# Designing a nanobody against a GIY-YIG domain-containing protein

The chemical problem at this site was how to cover exposed hydrophobic side chains that lay among aspartates and glutamates, whose charges are costly to bury without a partner. The surface, mostly helical with an adjoining loop, belonged to a GIY-YIG domain-containing protein from the Terrabacteria group.

Target sequence: MNDQVRRKELRAQYKQTHPEAGVYRIINHENSKVLLSSSPNLASVRNRLAFAKSTNSPGALDQRLRDDIRRFGIDAFSLEILEVLETKPEMTPAEIRDDLAVLEELWRERQDPLLLY

Starting nanobody: QVQLQESGGGLVQAGGSLRLSCVASGRDSGFRRVVWFRQAPGKERKFVAAITVSGDLYAESVKGRFTISRDNAKNTVHLQMNSLKPEDTAVYYCHSKFYATDGDYWGKGTQVTVSS

Co-folded model of the target and the binder:
Amino acid sequence: MNDQVRRKELRAQYKQTHPEAGVYRIINHENSKVLLSSSPNLASVRNRLAFAKSTNSPGALDQRLRDDIRRFGIDAFSLEILEVLETKPEMTPAEIRDDLAVLEELWRERQDPLLLY
Amino acid sequence: QVQLQESGGGLVQAGGSLRLSCVASGRDSGFRRVVWFRQAPGKERKFVAAITVSGDLYAESVKGRFTISRDNAKNTVHLQMNSLKPEDTAVYYCHSKFYATDGDYWGKGTQVTVSS
Repeated sequence: MNDQVRRKELRAQYKQTHPEAGVYRIINHENSKVLLSSSPNLASVRNRLAFAKSTNSPGALDQRLRDDIRRFGIDAFSLEILEVLETKPEMTPAEIRDDLAVLEELWRERQDPLLLY
Repeated sequence: QVQLQESGGGLVQAGGSLRLSCVASGRDSGFRRVVWFRQAPGKERKFVAAITVSGDLYAESVKGRFTISRDNAKNTVHLQMNSLKPEDTAVYYCHSKFYATDGDYWGKGTQVTVSS
């Protein structure tokens, strides 16, 4: 019986069934401003931006972006994943959100505050 | 009711070491996450290090020099600070959330002064 092998198998199974959480930014390439944020579901963020681009409808996006989307067009914006949070099977949604907030704060320290939305 | 108290600050020469402690008091004081921040006079508070459920995090400016750790038996988190520099001079605060409560708690801070 090998507990290390068992725990590795459980972690692999968990990753297959759970979306990746992490810190991201949405970049306005016309003025270099960025929206820094985090999500327990990075695929959802990616899908929302793709939907906004395909429908030219920014309603699902953060309202801090809406004036500049109107001004520069949605195609000026892109998504960058900055860091994936390594979650554990026993973490609750609240723990994931709290850890994302700490990781986001760490990434905020690295951004130019004059360029943040 | 939970209270946080930092200790271990002081005056030290550049290259020296200090060990900060953040002690939680109160019945429901199991740490969920702990963040150390620091604030130099006239500047914004800055992230230093954190213990989270998913792992330990460090600001780039302290990686390799500072180590965060916890002692759950004593409800204490430590920040070991080695190779200290004058730019590390600040008031250091611990900020925590606990499993038993949903509120955020701050300590009163401990002064660290690194002379050149």

Numbering is sequential along each chain and follows no antibody scheme. All structures and outcomes here were predicted by a model, and none was checked by experiment.

At the start, the binder's CDR2 lay against target loop residues L85, K88 and M91 and the helix from E95 to L103. Binder R32 and K97 formed salt bridges with target D98, while framework residues F37, K46 and F47 covered the target helix from V102 to E109. Each mutant was built on, and compared with, the best sequence so far, called the working design.

1. V53W+Y58M changed two CDR2 residues. V53 had packed against target M91 and E95, with backbone hydrogen bonds to K88 and D99, while Y58 only grazed target L106. Predicted binding was weaker, and the mutant was dropped. The tryptophan reached target K88 and E90, but the backbone bond to K88 was lost, as was binder K97's hold on target D98. The large ring may have displaced the loop, although its effect was not separated from that of Y58M.

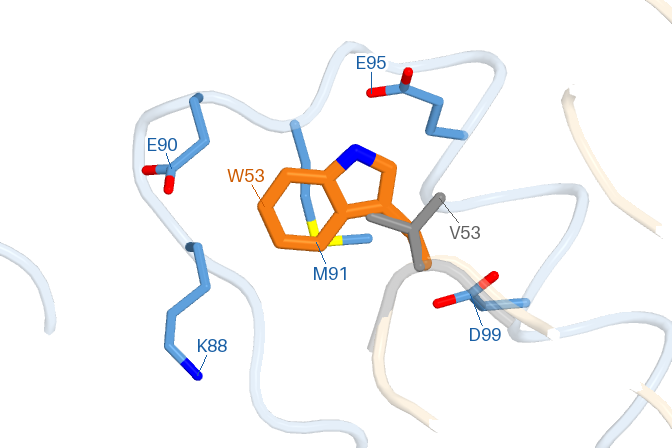
V53W near target K88, E90, M91, E95 and D99, with the old side chain gray, the new one orange and target residues blue. Only one of the repeated predictions is pictured each time, with dashes for its possible hydrogen bonds; the text counts only contacts that most of the models share.

2. S54R replaced a CDR2 serine that sat against target L85 and M91 and hydrogen-bonded to D99. The mutant was inferior by the score and was set aside. Arginine touched target L85 and D99 but gave up M91 and the hydrogen bonds, and binder V53 lost its backbone bond to target K88. The space was probably too tight for arginine, despite the acid nearby.

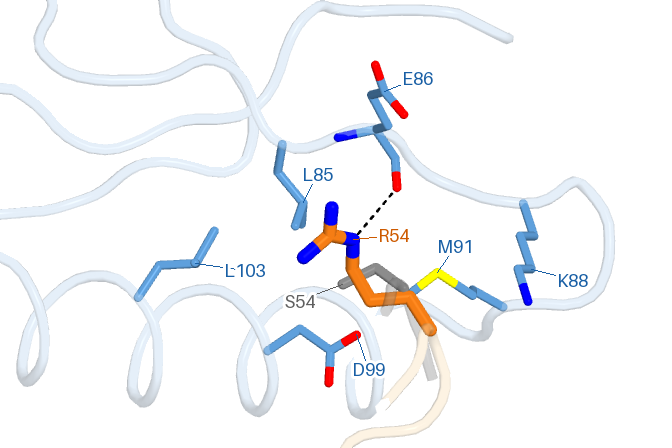
S54R among target L85, E86, K88, M91, D99 and L103.

3. R33I, in CDR1, replaced an arginine that only brushed target D98 and V102. Predicted binding was stronger, and this became the working design. Isoleucine packed against both residues, although binder F47 lost its packing on target E109. A compact, branched hydrocarbon probably suited the exposed valine better than a long, charged side chain had.

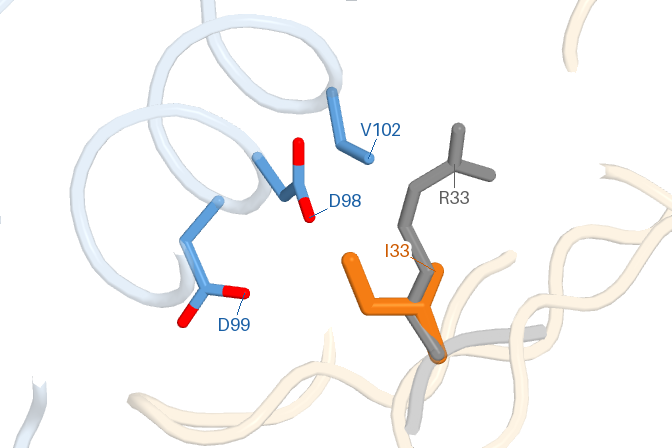
R33I beside target D98, D99 and V102.

4. D102P put proline at a CDR3 position with no persistent target contact. The score was essentially unchanged, and the aspartate stayed. Proline made no lasting contact either, so removing a negative charge this far from the acidic surface apparently offered little.

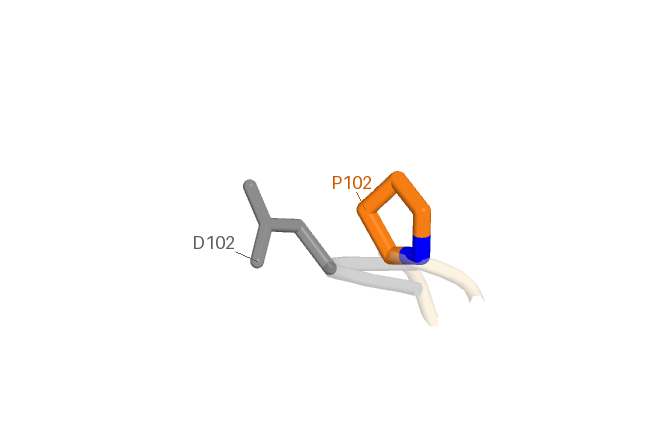
D102P in the binder, with no target residue near enough to draw.

5. R32Q+T52S altered the CDR1 arginine paired with target D98 and the CDR2 threonine resting on target V102. Predicted binding was far weaker, and the pair was rejected. The mutant could not be placed reliably on the target, so its contacts could not be read. Losing a charge and a packing methyl group together might have been responsible, but neither replacement was tested alone.

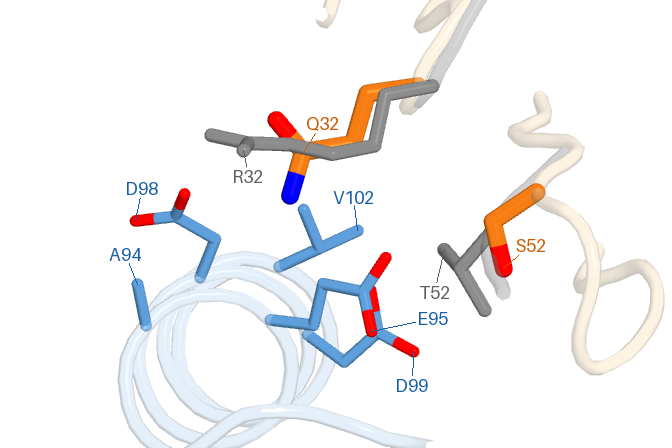
R32Q+T52S laid onto the earlier design's pose, near target E95, D98, D99 and V102.

6. A59S added a hydroxyl to a CDR2 residue at the fringe of target L106. The mutant scored about level with the working design and was not kept. Serine remained peripheral, and a new salt bridge between binder E60 and target R110 brought no evident benefit.

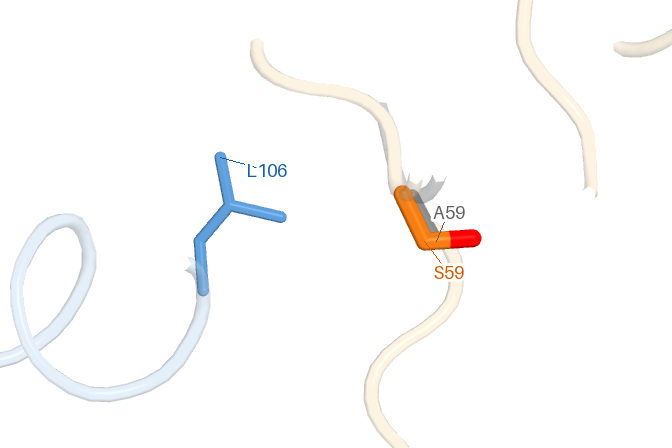
A59S beside target L106.

7. S29A+T52I changed a CDR1 serine without a stable target contact and the threonine lying on target V102. This mutant was superior by the score, and both replacements were carried forward. I52 packed against target D99 as well as V102, and its neighbor V53 also gained packing on D99. Since A29 stayed off the interface, fuller coverage by isoleucine was the likelier explanation, though it was not isolated.

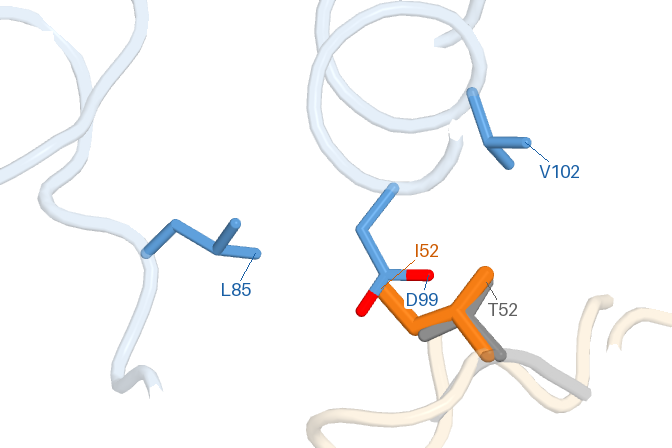
T52I with target L85, D99 and V102.

8. V34A+S54A+Y58F changed a CDR1 valine off the interface, the serine bonded to target D99, and the tyrosine skimming target L106. Predicted binding hardly moved, and the working design stood. A54 lost the side-chain hydrogen bond but kept the backbone bond to target D99 and the packing on L85 and M91. A34 and F58 gained nothing, while binder Y99 acquired a hydrogen bond to target E95. The serine hydroxyl thus seemed dispensable, unless other changes had offset its loss.

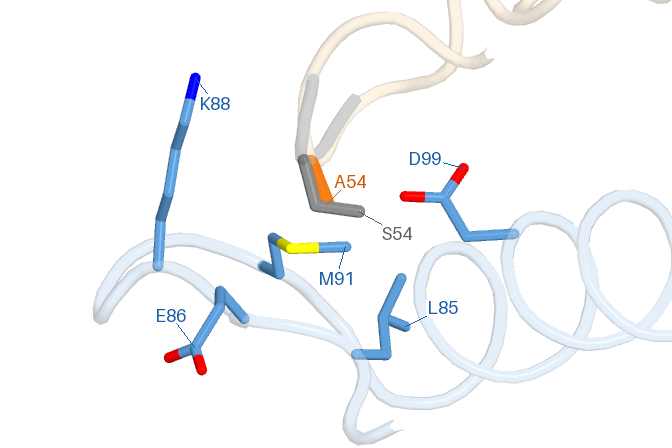
S54A among target L85, E86, K88, M91 and D99.

9. S54R was made again, now alongside I33 and I52, with the serine still contacting target L85, M91 and D99. The mutant was far inferior by the score and was discarded. Arginine formed a salt bridge with target E83, and binder K97 formed one with target D98. However, position 54 left target M91, and three other binder contacts went: I33 with target V102, F37 with target E105, and V53's backbone bond to target K88. Accommodating arginine apparently disturbed more than the new charge pairs could repay.

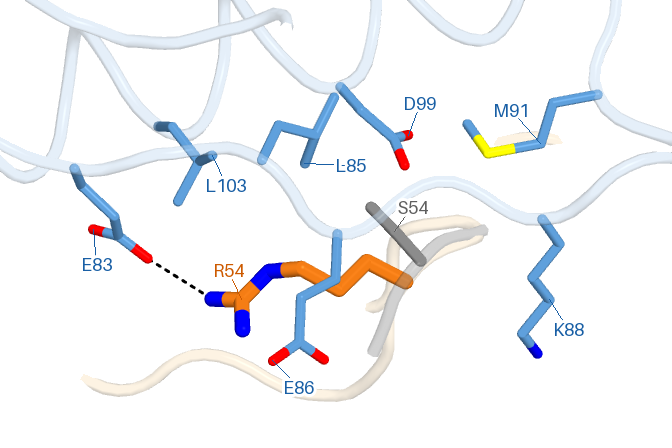
S54R with target E83, L85, K88, M91, D99 and L103.

10. G30R+R32Q+S54A replaced a CDR1 glycine that had no regular target partner, the arginine bridging to target D98, and the serine next to target L85, M91 and D99. Predicted binding was stronger, and all three entered the working design. Q32 hydrogen-bonded to target D98, A54 preserved the packing and backbone bond, and binder Y99 both bonded to and packed against target E95. R30 found no lasting partner, though it may have compensated for the charge removed at position 32. No single replacement could be credited, but the salt bridge from R32 was evidently not essential here.

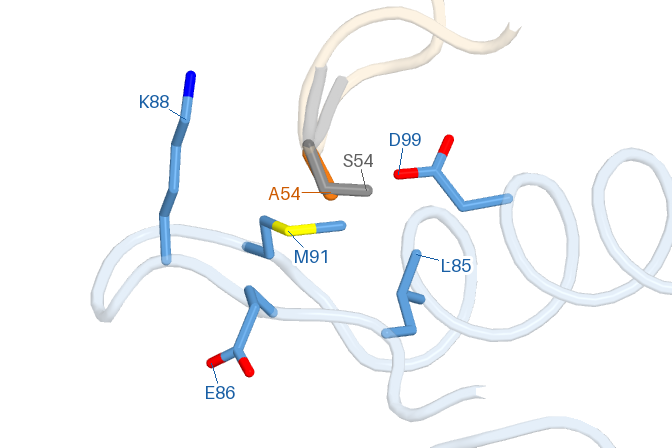
S54A beside target L85, E86, K88, M91 and D99.

11. I33F+A59L+Y99K changed the isoleucine on target D98 and V102, the alanine near target L106, and the CDR3 tyrosine holding target E95. The result was inferior by the score and was not retained. F33 kept only V102, L59 stayed marginal, and K99 made no persistent contact despite its complementary charge. The lost packing and hydrogen bond probably outweighed a regained salt bridge between binder K97 and target D98.

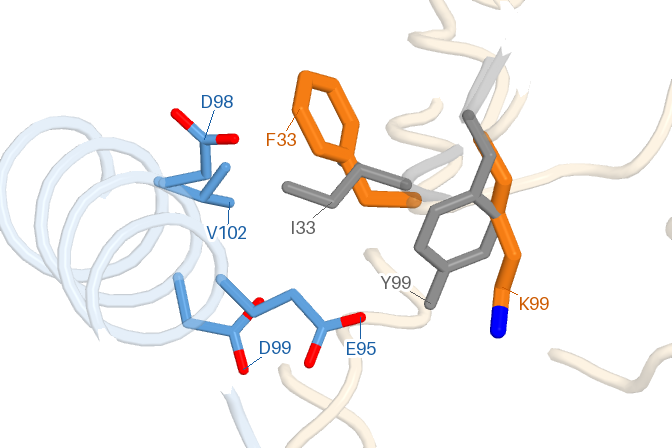
I33F+Y99K near target E95, D98, D99 and V102.

12. L57W+K97R enlarged the CDR2 leucine on target L103 and the CDR3 lysine on target D98. Predicted binding was much weaker, so neither was adopted. W57 touched target E83 as well as L103, and R97 made a salt bridge with target D98, but binder V53 lost its backbone bond to target K88. Bulk may have shifted CDR2, although the contacts did not fully explain so large a drop.

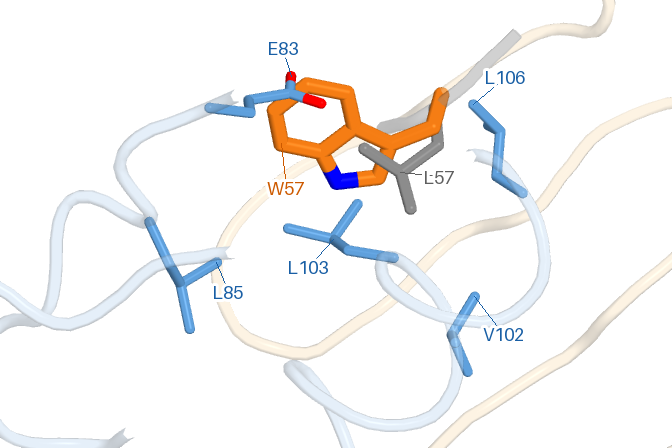
L57W among target E83, L85, V102, L103 and L106.

13. A59G removed the methyl group from a residue that scarcely reached target L106. The score was about the same, and alanine was retained. Glycine stayed at the margin, and the salt bridge from binder E60 to target R110 reappeared, again without apparent advantage.

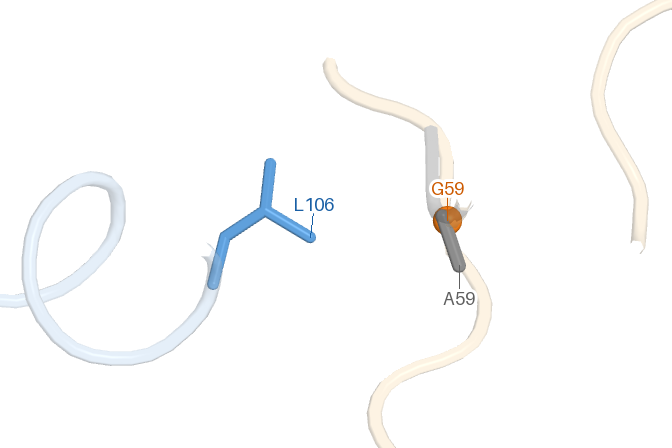
A59G beside target L106.

14. V53D+Y58H+Y99F altered the valine packed against target M91, E95 and D99, the tyrosine near target L106, and the tyrosine bonded to target E95. Predicted binding was weaker, leaving the working design in place. D53 put a negative charge beside target E95 and D99 and lost the backbone bond to K88. F99, lacking the hydroxyl, only grazed target E95, and H58 remained peripheral. Charge repulsion and the missing hydrogen bonds were both plausible causes.

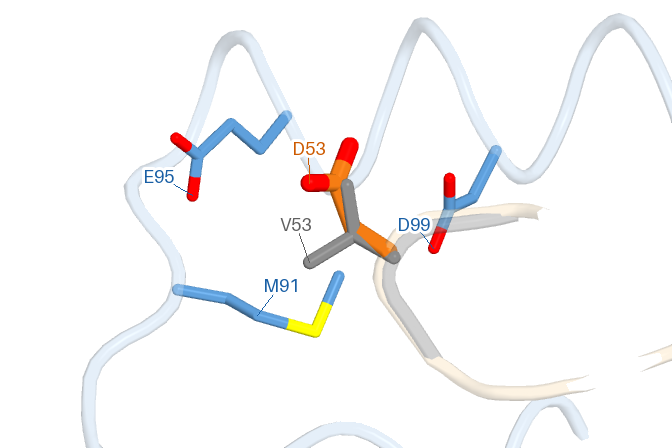
V53D with target M91, E95 and D99.

15. L57N+A59R put polar side chains in place of the leucine on target L103 and the alanine bordering target L106. The mutant proved inferior by the score and was dropped. N57 made only glancing contacts, while R59 formed a salt bridge with target E109 and binder I52 reached target L103. These gains probably failed to make up for the leucine's hydrophobic packing.

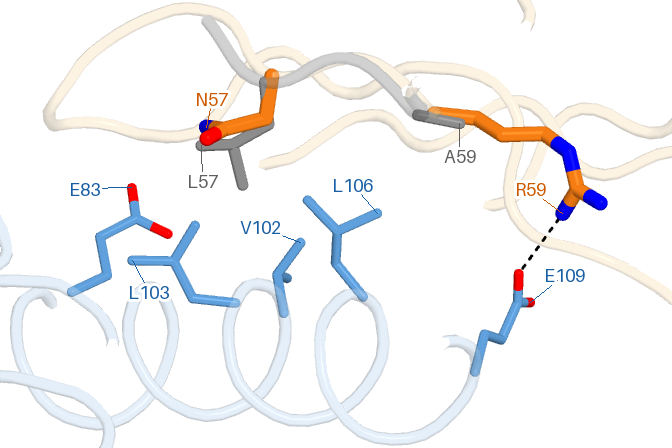
L57N+A59R near target E83, V102, L103, L106 and E109.

16. Y58W enlarged the CDR2 aromatic residue that lightly touched target L106. Predicted binding was essentially unaltered, and tyrosine stayed. Tryptophan added no contact, suggesting that this side chain lay largely outside the interface.

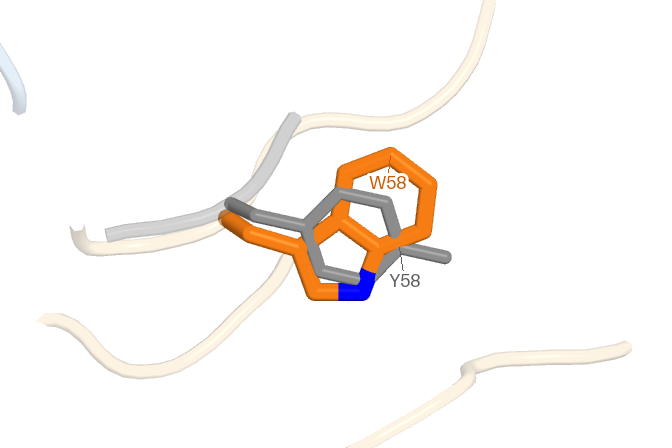
Y58W in the binder, with no target residue close enough to draw.

The best design overall came from mutant 10 and carried S29A+G30R+R32Q+R33I+T52I+S54A. It was far superior to the starting nanobody by the score, and its interface was predicted with confidence.

Final sequence: QVQLQESGGGLVQAGGSLRLSCVASGRDARFQIVVWFRQAPGKERKFVAAIIVAGDLYAESVKGRFTISRDNAKNTVHLQMNSLKPEDTAVYYCHSKFYATDGDYWGKGTQVTVSS

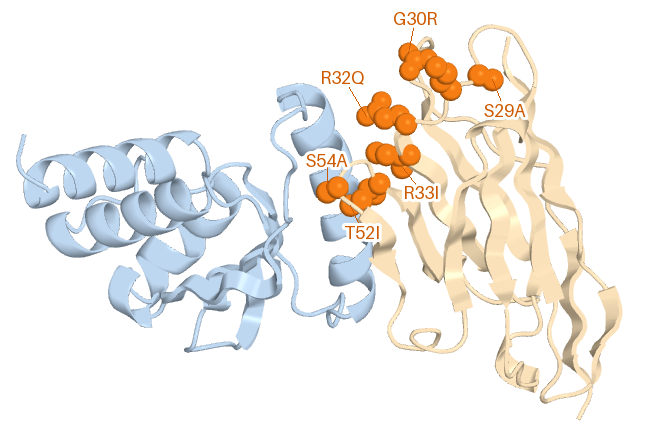
The whole final complex, with the target pale blue, the binder pale orange and side chains that differ from the start as orange spheres.

For this target, the predictions favored medium-sized aliphatic side chains along the helix: binder I33 and I52 around target V102, L57 on target L103, and V53 against target M91, E95 and D99. They favored a small residue, alanine or serine, at binder position 54, where CDR2 made backbone bonds to target K88 and D99. Neutral hydrogen-bond donors suited the acids, with binder Q32 on target D98 and Y99 on target E95. Binder K97 and framework residues F37, K46 and F47 completed the interface, although the framework was never varied.

The predictions disfavored arginine at binder position 54 most clearly. Mutants with tryptophan or aspartate at 53, tryptophan or asparagine at 57, phenylalanine at 33, serine at 52, or no tyrosine at 99 also fared poorly, though always in combination with other replacements. Positions 58 and 59 offered little, and even on this acidic surface, extra salt bridges did not rescue mutants that had lost close packing or backbone hydrogen bonds.